Student: What surface does this minibinder cover?

Tutor: A mostly helical face of a DUF6507 family protein from an unclassified Arthrobacter, with nonpolar side chains running between polar and charged ones. The binder lays three helices against it. All structures and outcomes here are computed predictions, assessed at the interface rather than measured.

Student: The target sequence is: MSLNGWNIDTAAMQGILSEVGTGTETLTLEQGSLRGAMEAAAGSVNSALIAGALAEIHDQYLAPLVASAAQRAGRVKDQTGLAVQAYIDGDQSMADTANRHASTPAPSVEPKPQMEPVE

The starting binder is: MSEEKLSDEEIARRLEELLYKKYSDDTDNIKDALSFIADLLESVKDPEEARKYIKDIKGRAENIREGIEKLVEALS

Computed backbone of the complex, before any changes:
């Protein structure tokens, strides 16, 4: 059968990771919008107890819940991104090794050598 | 005594219960918080006025809930 446990489309994986990064940024913005709506509601009441309860629901429950979700997603994204990069680096290394065994061309041309900004 | 509306002690009890409970599902946690927020606002505001704040808060919380679900799906 195929070896394609590691033949995953890395571009598709990197697209998913970018989508997760955008999603966590959006969550942070939406949490700020929720905070604003909660603060407006709290400021609109004449009960210090209820204003305090609204603030505590936001500050001690909703905000940490959203932050925790964003942190978990960010941690998985970062760990997956490192694994994808290691897969890419290993795939490059395997290709380089195969070239050495089959033949030894002059070091295959990098797309370009690192260019000096000045000469 | 106080009626069915939220007394100070009931508010404190529900707040403690919410903060102490851990649910396995972030969306259930958000729903519980929204229900409490609606009850708090309805207890002290004219119904039409409360509805405006509750609708705004619910809309923003639904955006967050959907965002969390999309992240879970993208990562699964």
């Amino acid at each position: 059968m195929s070896l394609n446990g590691w033949n995953i489309d890395t571009a598709a994986m990197q697209g998913i990771l970018s989508e997760v990064g955008t999603g966590t940024e959006t969550l942070t913005l939406e949490q700020g919008s929720l905070r604003g709506a909660m603060e407006a509601a709290a400021g609109s009441v004449n009960s210090a107890l209820i204003a305090g309860a609204l603030a505590e629901i936001h500050d001690q429950y909703l905000a940490p819940l959203v932050a925790s979700a964003a942190q978990r997603a960010g941690r998985v994204k970062d760990q997956t991104g490192l694994a994808v990069q290691a897969y890419i680096d290993g795939d490059q290394s395997m290709a380089d090794t195969a070239n050495r065994h089959a033949s030894t061309p002059a070091p295959s041309v990098e797309p370009k050598p690192q260019m000096e900004p000045v000469e | 005594m106080s009626e069915e509306k939220l007394s100070d002690e009931e508010i404190a009890r529900r707040l403690e219960e919410l903060l102490y409970k851990k649910y396995s599902d972030d969306t259930d946690n958000i729903k519980d918080a929204l229900s409490f927020i609606a009850d708090l606002l309805e207890s002290v505001k004219d119904p039409e006025e409360a509805r405006k704040y509750i609708k705004d808060i619910k809309g923003r919380a639904e955006n967050i809930r959907e965002g969390i679900e999309k992240l879970v799906e993208a990562l699964s």

The first candidate mutates the binder's third helix, Ile57 to Val and Leu71 to Val. What happens?

Tutor: Ile57 rests on the target's Ala37 and Met38, while Leu71 spans its Val20, Gly23, Thr24, Leu27 and Ala73. Predicted affinity is much lower. The binder shifts, weakening its first helix's contacts. Val57 keeps its partners and adds target Leu34, but Val71 reaches only Val20, suggesting that it is too short. The starting design remains the running best.

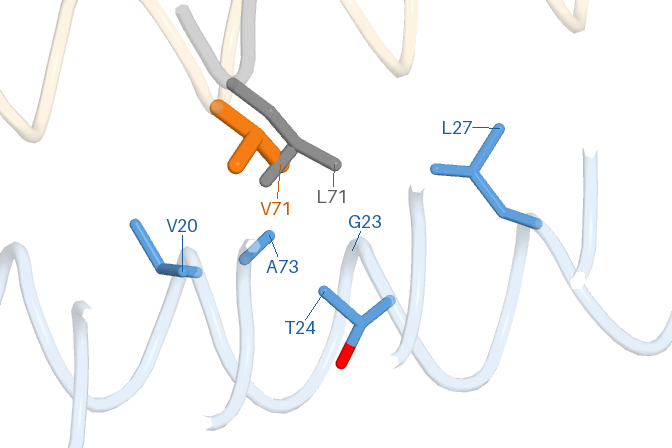
Leu71 to Val beside target Val20, Gly23, Thr24, Leu27 and Ala73, with the old side chain gray, the new one orange and target residues blue. Here and below, any dashes link polar atoms that lie close in one sampled model; the text goes by what most predictions agree on, which may be fewer bonds.

Student: What about Arg60 to Thr with Leu71 to Ala?

Tutor: Arg60, also in the third helix, lies against target Ser33 and Leu34, and Leu71 covers the patch just described. The predicted effect is strongly negative, and no reliable binding arrangement emerges. Shortening Leu71 further plausibly leaves its patch uncovered, though losing the arginine may also matter.

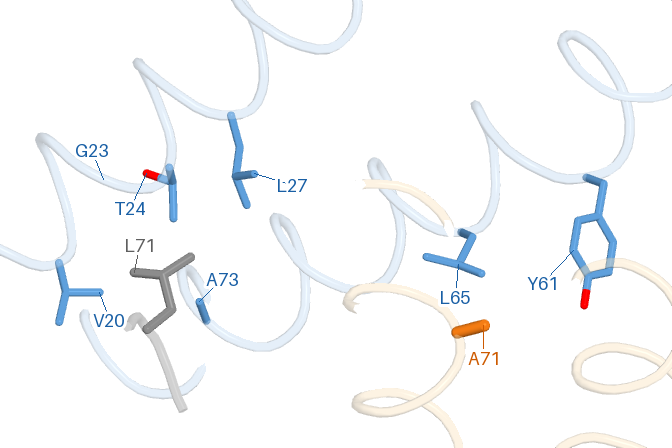
Leu71 to Ala, overlaid on the earlier pose, near target Val20, Gly23, Thr24, Leu27 and Ala73.

Student: And Asn29 to Gln with Ile37 to Met, in the second helix?

Tutor: Asn29 hydrogen-bonds to target Tyr61 and touches Leu65, while Ile37 nestles against target Met38, Leu54 and Ile57. This pair is expected to hurt badly. Both replacements keep their neighbours, but Gln29 lacks the hydrogen bond. That loss, or methionine's greater flexibility, could be responsible.

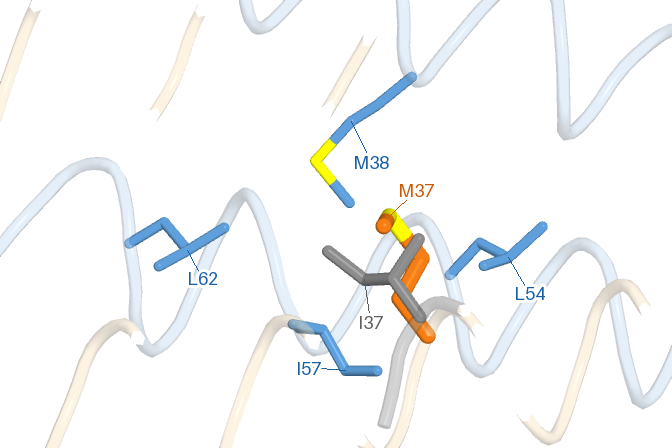
Ile37 to Met among target Met38, Leu54, Ile57 and Leu62.

Student: Suppose Asn29 goes to Asp and Leu40 to Ser?

Tutor: Asn29 has that bond to Tyr61, and Leu40, further along the helix, meets target Ile50, Ala53 and Leu54. The candidate is predicted to be very damaging, with no dependable pose to inspect. Aspartate introduces a charge and cannot donate a hydrogen bond, while serine puts a hydroxyl against nonpolar groups. Either might be costly.

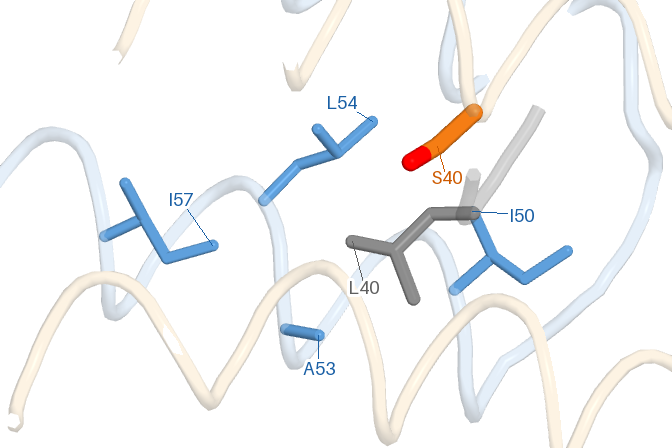
Leu40 to Ser beside target Ile50, Ala53, Leu54 and Ile57.

Student: How about Asp26 to Glu with Leu41 to His?

Tutor: Both sit in the second helix. Asp26 touches target Leu65 and forms a salt bridge with Arg72, and Leu41 leans on target Ala41. Predicted affinity is far lower, and the binder's placement becomes uncertain. Glutamate preserves the charge, so I suspect histidine's ring fits poorly, but neither mutation is isolated.

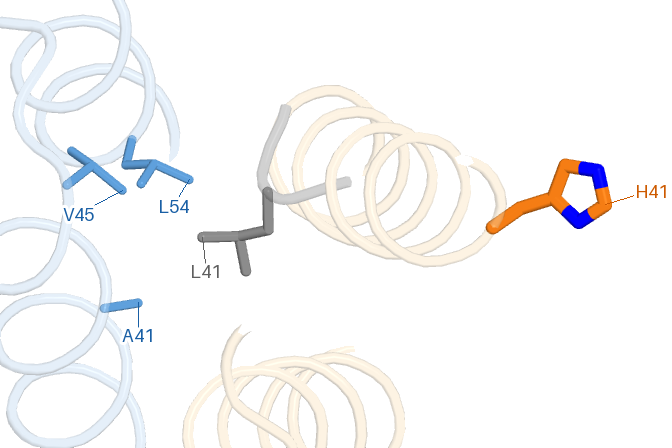
Leu41 to His, overlaid on the earlier pose, near target Ala41, Val45 and Leu54.

Student: What if Leu41 goes to Phe, alongside Asp8 to Glu?

Tutor: Asp8, in the first helix, touches target Leu49, and Leu41 faces Ala41. The predicted effect is severely negative, again without a trustworthy pose. Phenylalanine is nonpolar, so ring bulk may explain both Leu41 results better than polarity does, though each involves a second mutation.

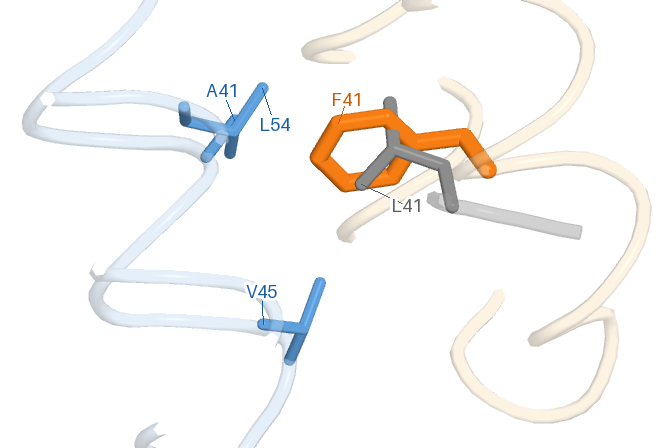
Leu41 to Phe near target Ala41, Val45 and Leu54.

Student: What do Lys45 to Leu and Gly67 to Ile do?

Tutor: Lys45, in a loop, hydrogen-bonds to target Ser44 and touches Val45. Gly67, in the third helix, only grazes target Leu27. Together the mutations are predicted to be advantageous, making this the running best. Leu45 gives up the hydrogen bonding but stays on Val45, while Ile67 reaches target Thr26, Leu27 and Glu30. Filling the space glycine leaves empty probably helps, although the credit belongs to the pair.

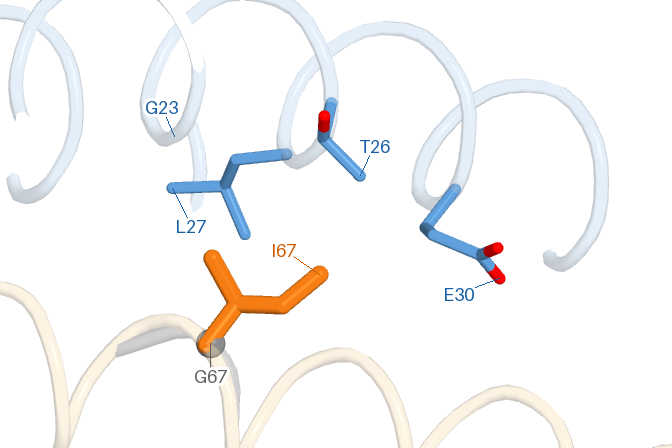
Gly67 to Ile beside target Gly23, Thr26, Leu27 and Glu30.

Student: Building on that, what about Tyr23 to Arg and Ala74 to Leu?

Tutor: Tyr23, in a loop, just brushes target Tyr61, and Ala74, late in the third helix, hardly reaches target Ile16 and Val20. Predicted affinity is higher, so both mutations join the running best. Arg23 makes no lasting contact, whereas Leu74 settles against target Glu19 and Val20. The longer side chain plausibly extends the interface, though arginine could contribute indirectly.

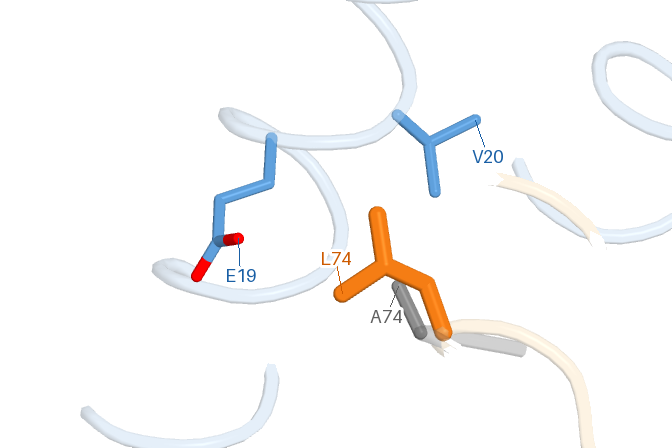
Ala74 to Leu against target Glu19 and Val20.

Student: How do Leu40 to His and Ile64 to Met fare?

Tutor: Leu40 now touches target Ile50 and Leu54. Ile64, in the third helix, sits among target Leu27, Glu30, Leu34 and Val66. The combination is expected to hurt greatly, and its pose is unreliable. Like serine, histidine brings polarity to a greasy spot, and methionine may also fit less snugly than isoleucine.

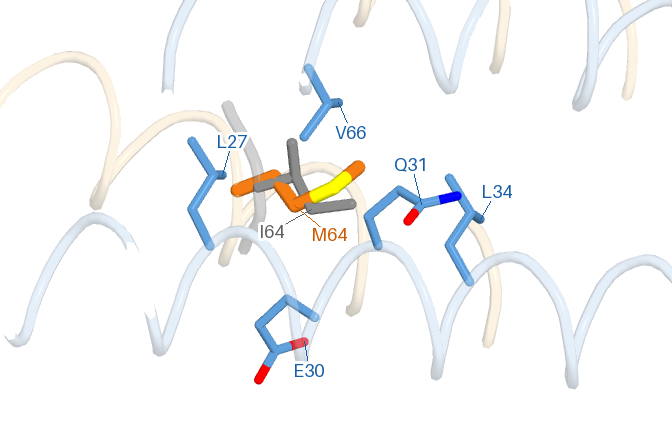
Ile64 to Met among target Leu27, Glu30, Gln31, Leu34 and Val66.

Student: And Tyr53 to Phe with Asn63 to Ser?

Tutor: In the third helix, Tyr53 covers target Ala40, Ala41 and Ser44, while Asn63 rests against target Glu30 and hydrogen-bonds to it. Predicted affinity is about the same, so the running best stays. Phe53 covers the same residues, and Ser63 keeps a hydrogen bond despite less packing. The tyrosine's hydroxyl appears dispensable.

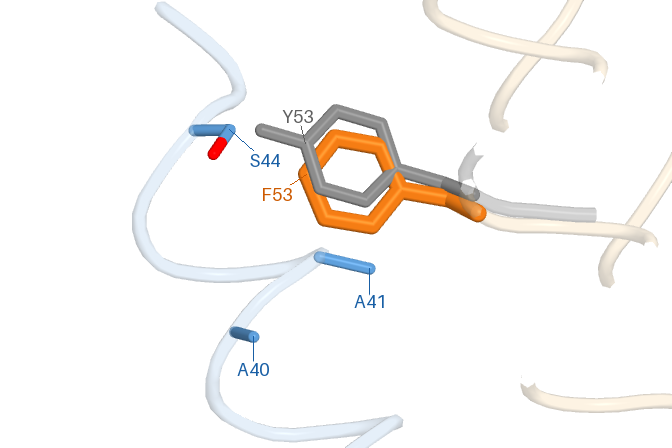
Tyr53 to Phe over target Ala40, Ala41 and Ser44.

Student: What about Ile57 to Val, this time with Ile67 to Val?

Tutor: Ile57 lies on target Ala37 and Met38, and Ile67 now spans target Gly23, Thr26, Leu27 and Glu30. The pair is predicted to be tolerated, without displacing the running best. Val57 retains its contacts, and Val67 lets go of only Glu30. This points to shortening Leu71 as the likelier problem in the first candidate.

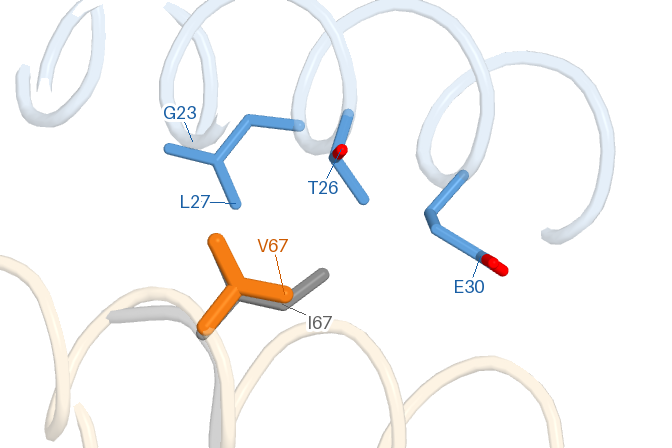
Ile67 to Val beside target Gly23, Thr26, Leu27 and Glu30.

Student: Suppose Asp26 goes to Pro and Ile64 to Met?

Tutor: Asp26 pairs with target Arg72 and touches Leu65, and Ile64 occupies its site by Leu34 and Val66. The predicted effect is negative. Met64 keeps its neighbours and adds target Gln31, but Pro26 holds no stable contact. Losing the salt bridge is a reasonable explanation, although methionine now features in two unfavorable candidates.

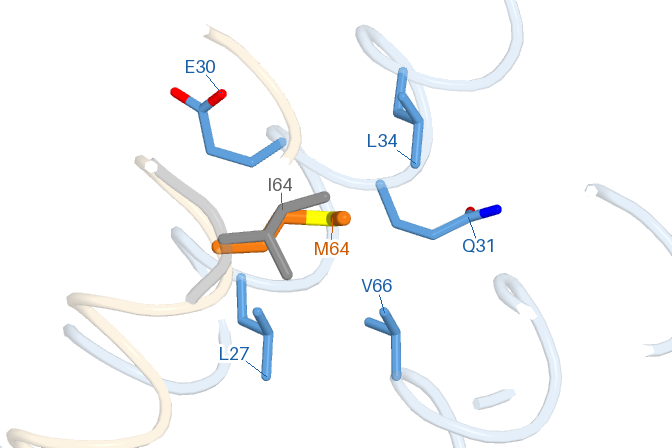
Ile64 to Met beside target Leu27, Glu30, Gln31, Leu34 and Val66.

Student: What happens with Leu45 to Asn and Leu74 to Lys?

Tutor: Leu45 touches target Val45, and Leu74 rests on target Glu19 and Val20. The predicted effect is roughly neutral, and neither mutation is kept. Asn45 loses its hold, hinting that this loop contact matters little. Lys74 lies along target Ile16 and Val20 and forms a salt bridge with Glu19, so its long chain and charge seem to stand in for leucine.

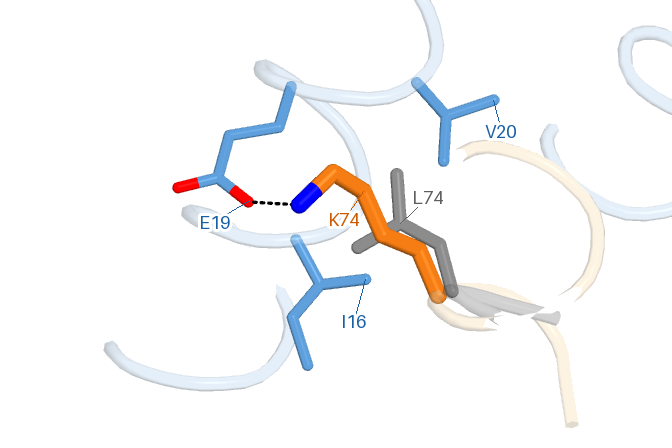
Leu74 to Lys near target Ile16, Glu19 and Val20.

Student: How about Arg23 to Phe with Ala33 to Glu?

Tutor: Arg23 has no consistent partner, while Ala33, in the second helix, tucks against target Tyr61 and Leu62. Predicted affinity is lower. Phe23 finds no steady partner either, Glu33 loses Leu62, and the binder's Asp26 parts from Leu65 and Arg72. A larger, charged residue at this close approach probably disturbs its surroundings, though Phe23 cannot be cleared.

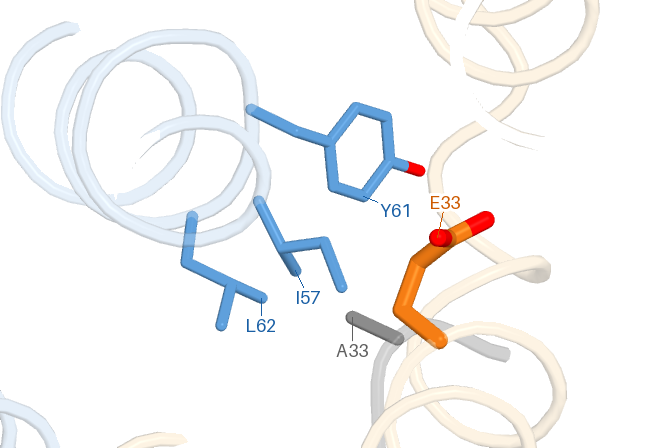
Ala33 to Glu near target Ile57, Tyr61 and Leu62.

Student: And Ile64 to Leu with Leu75 to Val?

Tutor: Ile64 contacts target Leu27, Glu30, Leu34 and Val66. Leu75, ending the third helix, meets target Val20, Ala73 and Val76. Both together are predicted to be tolerated, leaving the running best unchanged. Val75 loses Val20, and Leu64 adds Gln31. Met64 touches the same residues as Leu64, so contacts alone cannot tell these substitutions apart.

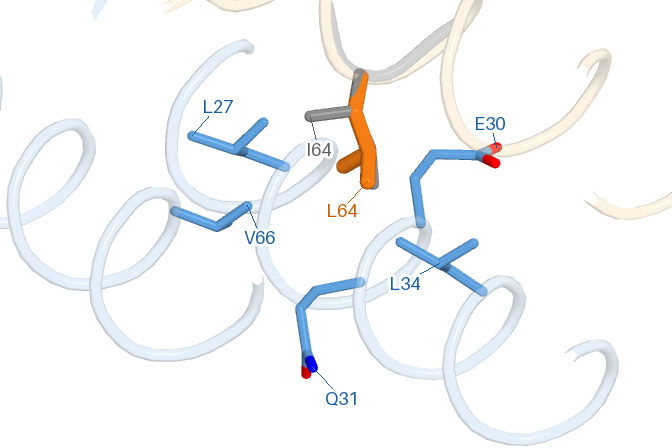
Ile64 to Leu among target Leu27, Glu30, Gln31, Leu34 and Val66.

Student: What about Leu40 to Ala with Ala61 to Gly?

Tutor: Leu40 sits against target Ile50 and Leu54, while Ala61, in the third helix, skims target Leu34. Predicted affinity is essentially unchanged, and the running best stands. Gly61 still skims Leu34, Ala40 loses steady contact, and the binder's Asp8 moves from Leu49 to Ser47 and Ile50. Position 40 apparently can spare bulk, so polarity or the accompanying mutations better explain the serine and histidine results.

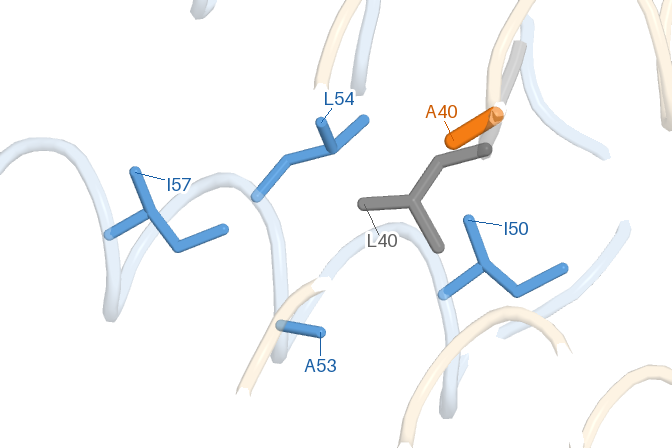
Leu40 to Ala beside target Ile50, Ala53, Leu54 and Ile57.

Student: Which design is best overall?

Tutor: The one carrying Tyr23 to Arg, Lys45 to Leu, Gly67 to Ile and Ala74 to Leu. Its predicted affinity is higher than the starting design's, and its interface is modelled with confidence.

Its sequence is: MSEEKLSDEEIARRLEELLYKKRSDDTDNIKDALSFIADLLESVLDPEEARKYIKDIKGRAENIREIIEKLVELLS

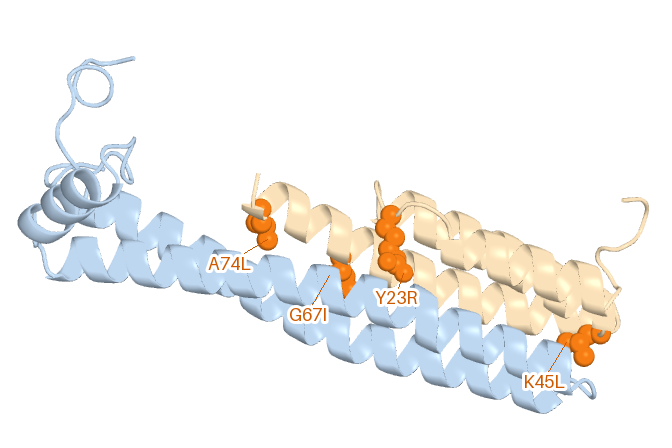
The final complex, with the target pale blue, the binder pale orange and side chains that differ from the start as orange spheres.

Student: So what does this target want from a binder?

Tutor: Since mutations come in pairs, these are inferences. The predictions favor a well-filled third helix along the target's Val20 to Leu34 stretch: leucine at binder position 71, isoleucine or leucine at 64, isoleucine or valine at 67, and leucine or lysine at 74. Nearby, an aromatic ring suits 53, and valine suffices at 57 and 75.

In the second helix, they favor Asp26 opposite target Arg72, Asn29 bonded to Tyr61, a small Ala33, and aliphatic Ile37 and Leu41. They argue against shortening 71, rings at 41, polar groups at 40, glutamate at 33 and proline at 26, and they urge caution with methionine at 37 and 64.